The target is an HTH lysR-type domain-containing protein from Burkholderiales.

Target sequence: MADTAKSKPAATKKSAQKSAKPRPEVRFRMRIRSADAVALGPGKVALLEAVREYGSISAAARSLDMSYRRAWLLIDELNRSLKSPATHSEQGGQSGGGCTLTPVGETIIRLYRDVEEEAQRSCAKQIAELTRLIRS

Starting minibinder sequence: EESEEEIAAFKAAFGNADYRDAIQRFQEVFAQTKDSKERRAAAKKLAASFSPSRRKLFLKLVDDYMELHQ

Predicted complex (target, then binder):
Amino acid sequence: MADTAKSKPAATKKSAQKSAKPRPEVRFRMRIRSADAVALGPGKVALLEAVREYGSISAAARSLDMSYRRAWLLIDELNRSLKSPATHSEQGGQSGGGCTLTPVGETIIRLYRDVEEEAQRSCAKQIAELTRLIRS
Amino acid sequence: EESEEEIAAFKAAFGNADYRDAIQRFQEVFAQTKDSKERRAAAKKLAASFSPSRRKLFLKLVDDYMELHQ
């Protein structure tokens, strides 16, 4: 629920934030395209993570401040772009039976995040050089 | 935000195989042409056999799909 304890960390963070110079933020947004469509990208992977955590498309959508119909479309599109589906829906149809990840879905999340982590690690020097070129 | 009634209506629609098939066929049309007028015309044709309420939901879903892929 509402986290009122953040008032104290904000005071401490405010002091630390003032002493630290902001740096450009670096985010990897890898997209794997197939047939002129994005089969995998940061949005679909985040949605898979939310389905894994919350156990339904409705709850996953809510956690991401996303409409149910949009989340449904993204999952449906993702599954149809794969050789085997990333999610399995429980019996119960549209009434919102649970939704869990298949082994393919778990593999997608693991590999996608592994690539992000490796890129950050192995390209740290190049990333630092690029960020030094950005006006602060 | 989506109302609970609208969420329930979409859940009911997504459970229908003909409805899911129409969604898939629209996505195929979307990939084959970039003309928005042709895409919308195809959506209306695909939804023609649905009840008026289900057709309205389908066209709303198509609008969202097109926004996702602008």

All structures and binding outcomes described here are computed predictions, not measurements.

The first step puts leucine in place of the binder's Ala12 and is computed to be neutral. Neither side chain at this first-helix position keeps in contact with the target, so the extra hydrophobic bulk presumably has nothing to cover. Alanine stays.

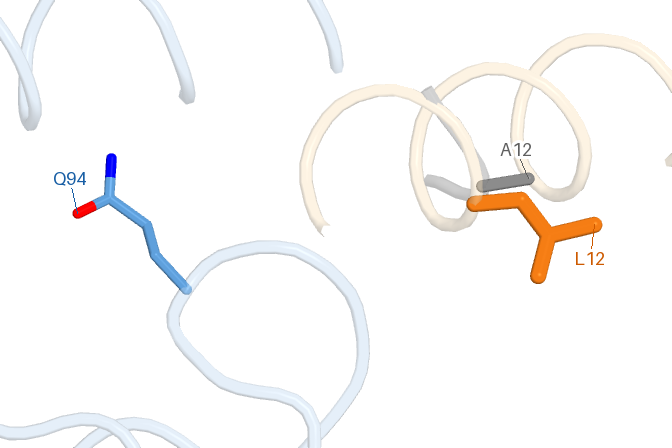
Leucine in place of Ala12 beside target Gln94, with the old side chain gray, the new one orange and the target's residues blue. Dashes in these pictures mark polar contacts in a single prediction; the discussion ignores those that don't recur across predictions.

Lysine in place of Gln27, in the second helix, is computed to be favorable. The glutamine hydrogen-bonds to target Arg80. The lysine forms a salt bridge with target Asp76, to which binder Gln24 also gains a hydrogen bond. Engaging this carboxylate apparently outweighs bringing a positive charge near target Arg80. Lys27 enters the working design.

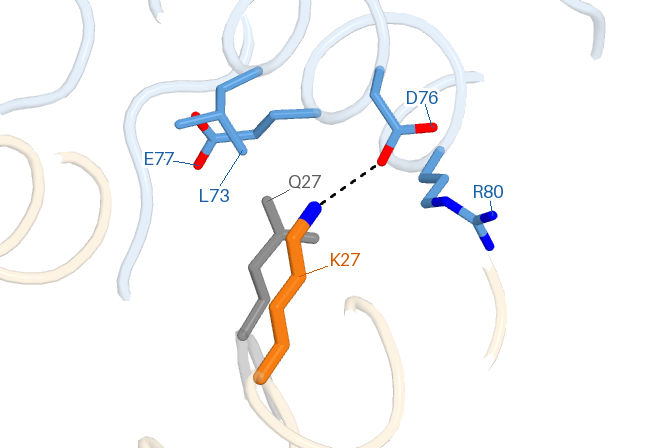
Lysine in place of Gln27, with target Leu73, Asp76, Glu77 and Arg80.

Next come histidine in place of Glu1, tyrosine in place of Phe10 and methionine in place of Leu68, a set computed to be favorable. Glu1 has no lasting contact, whereas histidine hydrogen-bonds to the side chain and backbone of target Asp65 and rests against target Met66 and Ser67. Tyr10 keeps the phenylalanine's contacts with target Tyr68 and Arg69. In the fourth helix, the flexible methionine lies against target Arg70 and Leu73, as the leucine does, and also reaches target Leu74. All three mutations are kept, and none can be credited alone.

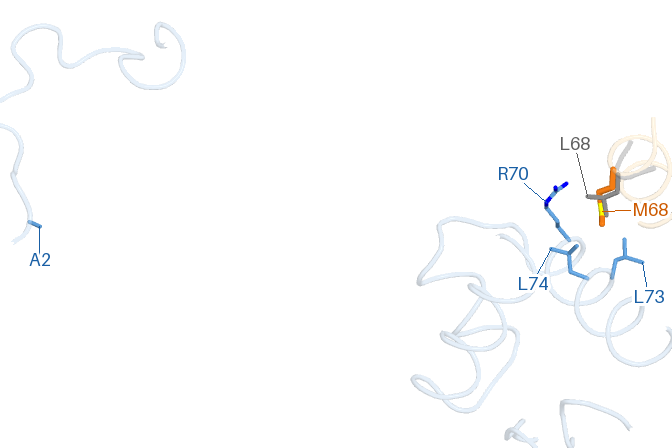
Methionine in place of Leu68, with target Arg70, Leu73 and Leu74.

With tryptophan in place of Phe14, the change is computed to be unfavorable. Both rings lie against target Tyr68 and Trp72, and the tryptophan even adds a hydrogen bond to that tyrosine. The contacts do not readily explain the loss, though the larger ring may fit less comfortably. Phe14 remains.

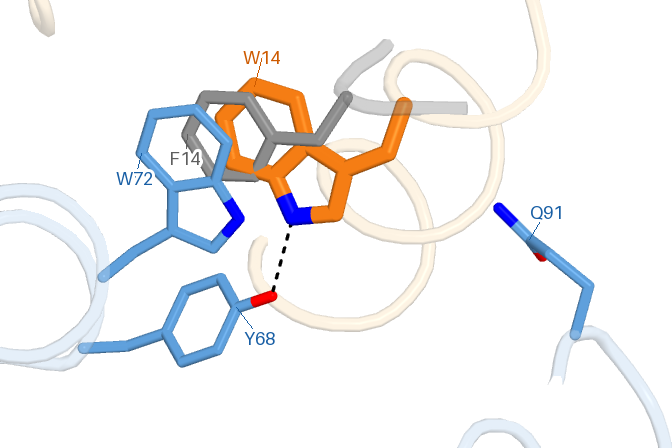
Tryptophan in place of Phe14, with target Tyr68, Trp72 and Gln91.

The fifth step combines lysine in place of Glu2, phenylalanine in place of Leu61 and serine in place of Asp64. It is computed to be strongly unfavorable, and the binder can no longer be placed reliably on the target. All three original residues touch target Arg69. Glu2 and Asp64 form salt bridges with it, and Glu2 also hydrogen-bonds to the backbone of target Tyr68 and Arg69. Removing both acids and adding a positive charge plausibly spoils this site, although the bulkier residue at 61 may contribute. The set is dropped.

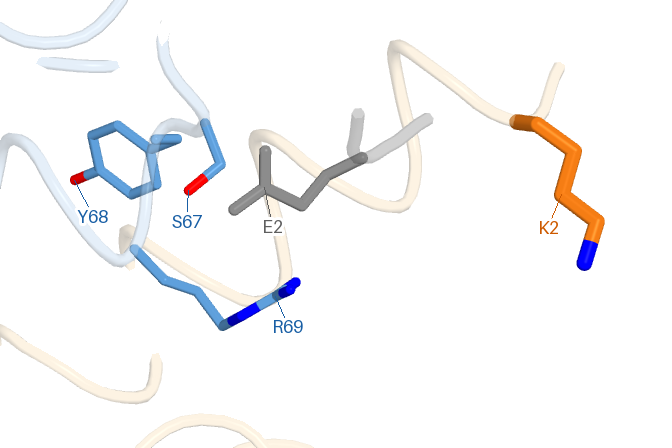
Lysine in place of Glu2, laid onto the earlier design's pose, with target Ser67, Tyr68 and Arg69.

Valine in place of Ile7, together with threonine in place of Asp64, is computed to be favorable. The smaller valine still meets target Tyr68. Threonine trades the salt bridge with target Arg69 for a hydrogen bond and extends its contacts to target Arg70 and Leu73. A hydroxyl paired with a methyl group may suit this partly polar, partly hydrophobic surface, though the mutations are not tested separately. Both join the working design, which evidently needs no acid at 64.

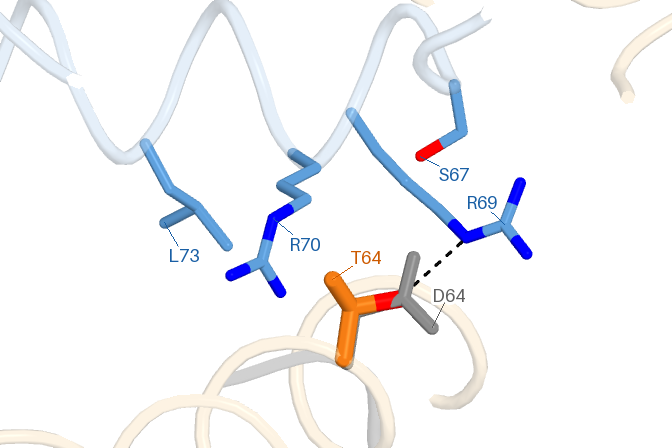
Threonine in place of Asp64, with target Ser67, Arg69, Arg70 and Leu73.

Arginine in place of Ile23 and methionine in place of Leu61 are together computed to be strongly unfavorable. The arginine keeps the contact with target Trp72 and gains a salt bridge to target Asp76, but brings more positive charge near target Arg80. The methionine holds target Leu73 and loses target Arg69. Hydrogen bonds from binder Lys11 to target Ser58 and from binder Gln24 to target Asp76 also disappear. A new salt bridge is thus no guarantee of improvement, and neither mutation is kept.

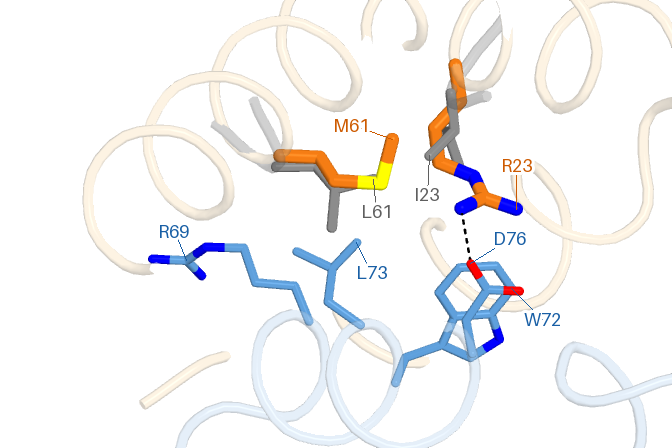
Arginine in place of Ile23 and methionine in place of Leu61, with target Arg69, Trp72, Leu73 and Asp76.

On its own, leucine in place of Ile23 is computed to be neutral. It touches target Leu73 as well as Trp72, while binder Gln24 loses its hydrogen bonds to target Asp76 and Arg80. Gain and loss may cancel, and isoleucine stays.

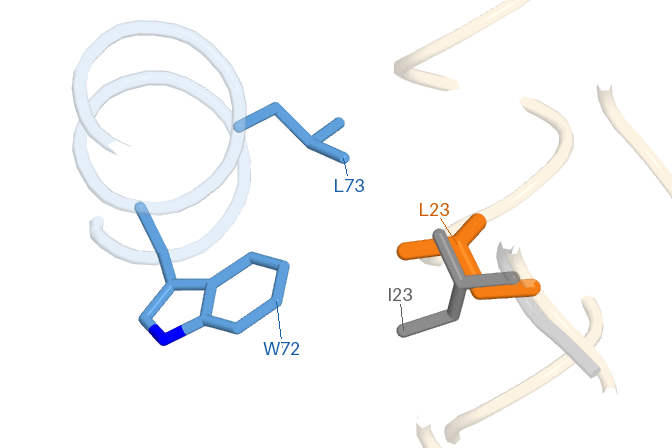
Leucine in place of Ile23, with target Trp72 and Leu73.

Histidine in place of Gly15 is computed to make little difference. The glycine's backbone hydrogen-bonds to Ser95 in a target loop, whereas histidine finds no lasting partner. That bond appears to be worth little, but Gly15 is retained.

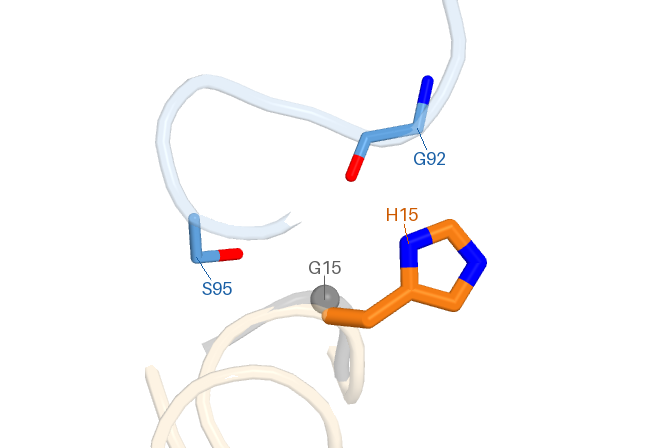
Histidine in place of Gly15, with target Gly92 and Ser95.

For arginine in place of Lys11, the computed effect is neutral. Both long, basic side chains hydrogen-bond to target Ser58 and lie along target Tyr68. The arginine's added contact with target Gly97 brings no evident benefit, so lysine stays.

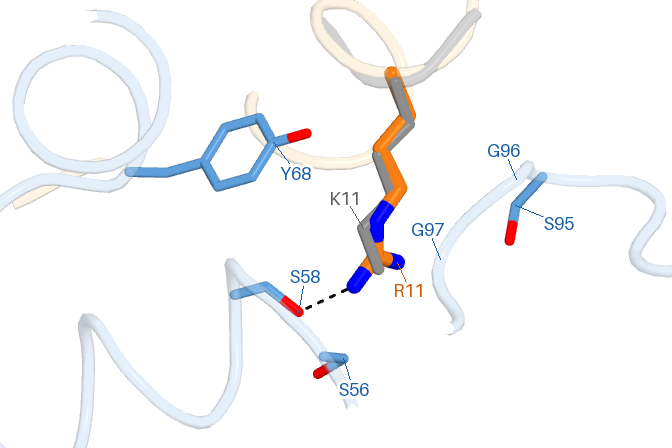
Arginine in place of Lys11, with target Ser58, Tyr68, Gly96 and Gly97.

Glutamate in place of Lys11, paired with glutamate in place of Asp63, is computed to be neutral as well. Glu11 loses the hydrogen bond and only grazes target Ser58, Tyr68, Gly96 and Gly97, while neither acid at 63 engages the target. Tolerance of a charge reversal suggests that position 11 contributes little. The working design is unchanged.

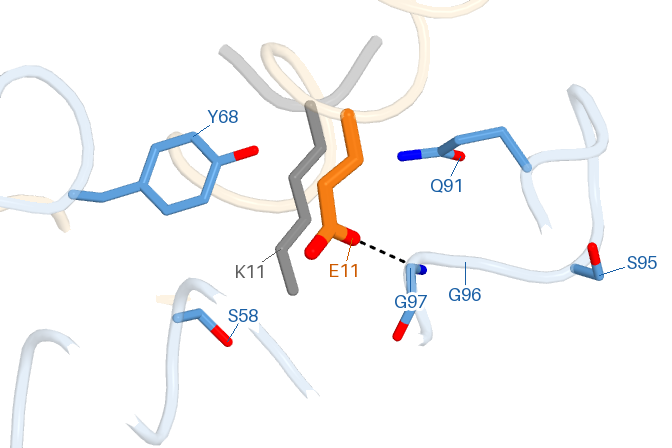
Glutamate in place of Lys11, with target Ser58, Tyr68, Gly96 and Gly97.

The twelfth step, tyrosine in place of Lys60 with lysine in place of Met68, is computed to be strongly unfavorable and yields no dependable model of the complex. Lys60 offers only a positive charge near target Arg69, but Met68 covers target Arg70, Leu73 and Leu74. A lysine there would set a charge against two leucines and beside an arginine, a likely problem, though the tyrosine may share the blame. Both are discarded.

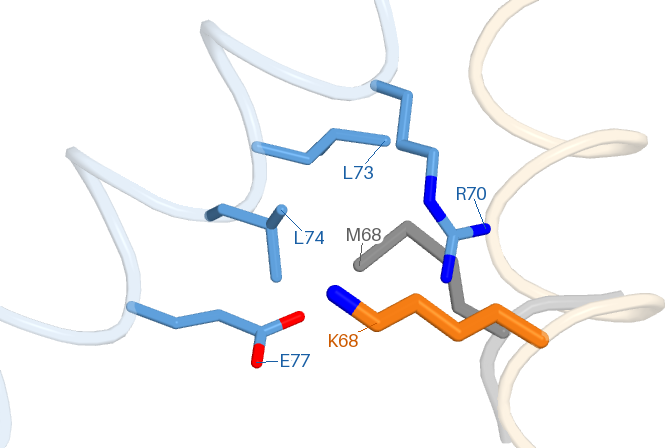
Lysine in place of Met68, laid onto the earlier design's pose, with target Arg70, Leu73, Leu74 and Glu77.

Glutamate in place of Lys11 returns, now with glutamine in place of Gly15 and aspartate in place of Lys37, and the combination is computed to be neutral. Glu11 exchanges contacts with target Ser58 and Tyr68 for a hydrogen bond to the backbone of target Gly97. Gln15 gives up target Ser95 and just brushes target Gln91. Position 37, in the third helix, stays clear of the interface. None is carried forward.

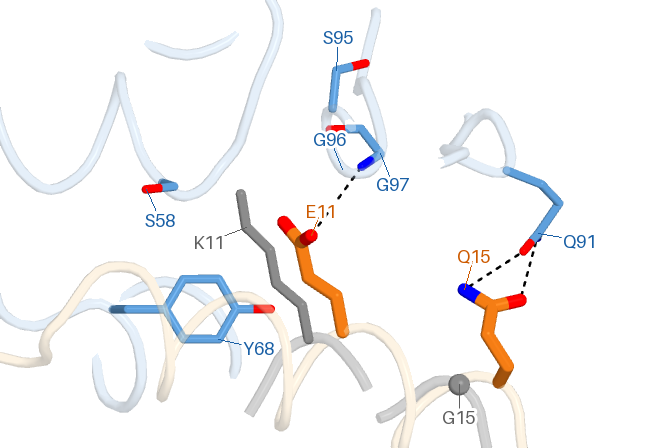
Glutamate in place of Lys11 and glutamine in place of Gly15, with target Ser58, Tyr68, Gln91, Ser95 and Gly97.

Valine in place of Gly15 is computed to have no appreciable effect. It lacks the backbone hydrogen bond and only skims target Gly92 and Ser95, further evidence that this loop asks little of position 15. Glycine stays.

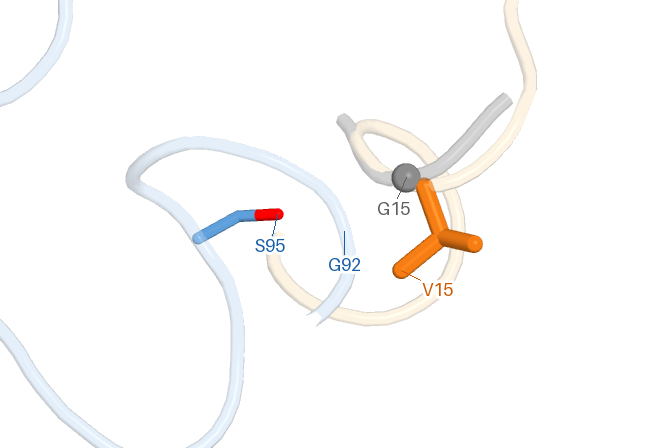
Valine in place of Gly15, with target Gly92 and Ser95.

Asparagine in place of Tyr10 with tryptophan in place of Gln24 is computed to be unfavorable. The short asparagine touches target Tyr68 but no longer reaches target Arg69. Tryptophan still leans on target Arg80, without the glutamine's hydrogen bonds to that residue and target Asp76. Binder His1 also loses much of its hold, and a regained salt bridge from binder Glu6 to target Arg69 does not compensate. Either mutation could be responsible, and both are dropped.

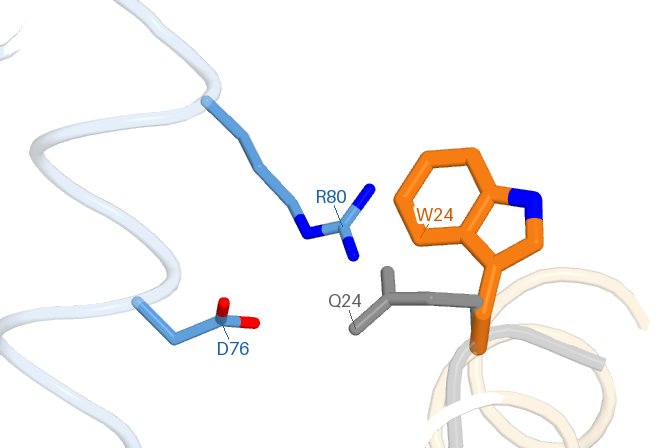
Tryptophan in place of Gln24, with target Asp76 and Arg80.

Leucine in place of Lys60 is computed to be neutral. It removes a positive charge near target Arg69 but makes only glancing contact there, suggesting that any repulsion is mild. Lys60 remains.

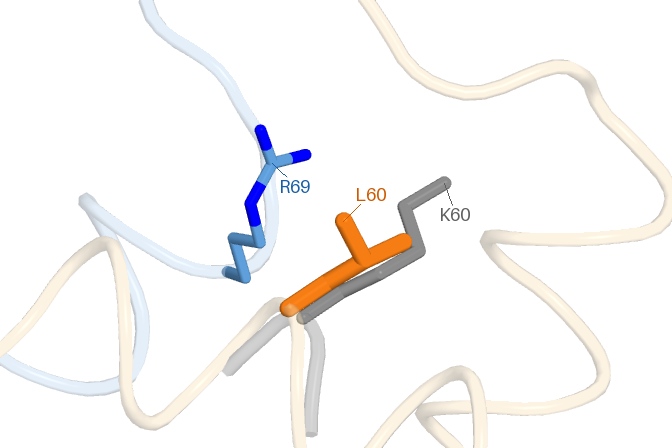
Leucine in place of Lys60, with target Arg69.

Tyrosine in place of Phe14, combined with methionine in place of Ile23, is computed to be strongly unfavorable. The tyrosine keeps the contacts with target Tyr68 and Trp72, but the methionine loses target Trp72 and scarcely reaches target Leu73. Poorer coverage of the tryptophan may be to blame, as may enlarging the ring at 14, which is also unfavorable in the fourth step. Neither is adopted.

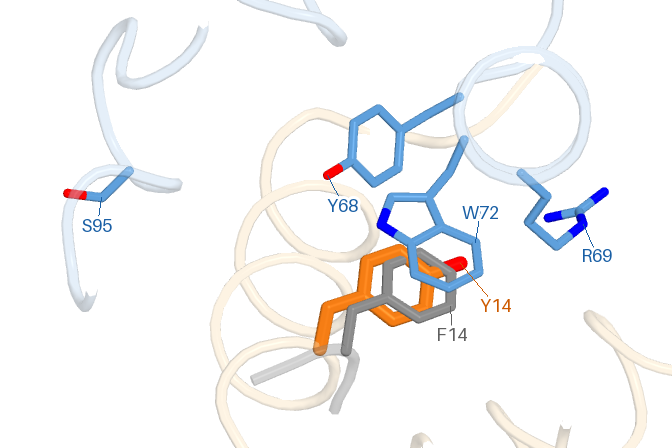
Tyrosine in place of Phe14, with target Tyr68, Arg69, Trp72 and Ser95.

The best design overall is the one reached in the sixth step, carrying His1, Val7, Tyr10, Lys27, Thr64 and Met68. It is predicted to be far better than the starting design, with a confidently modelled interface.

Final sequence: HESEEEVAAYKAAFGNADYRDAIQRFKEVFAQTKDSKERRAAAKKLAASFSPSRRKLFLKLVDTYMEMHQ

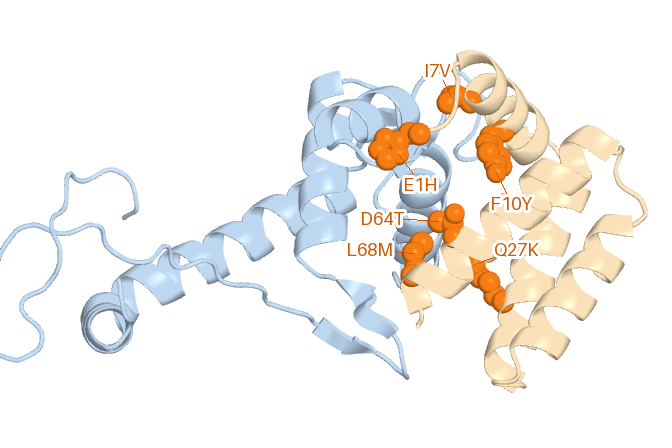
The final complex, with the target pale blue, the binder pale orange and the side chains that differ from the start as orange spheres.

The predictions favor a binder that covers the target's helical face from Tyr68 to Arg80. Target Tyr68 and Trp72 are best met by an aromatic ring at binder position 10, phenylalanine at 14 and branched aliphatic residues at 7 and 23. Around target Arg69, the favored arrangement is glutamate at binder position 2, leucine at 61 and threonine at 64, with a hydrophobic residue such as methionine at 68 covering target Leu73 and Leu74. At the edges, binder His1 supplies hydrogen bonds to target Asp65, and binder Gln24 and Lys27 engage target Asp76.

Binder positions 11, 12 and 15 tolerate the changes tried, as 60 does leucine, without predicted gain. The predictions argue against a larger ring at 14. On the less direct evidence of combined mutations, they also argue against positive charge at 2, 23 or 68, methionine at 23, replacing Leu61, and losing the ring at 10 or the glutamine at 24.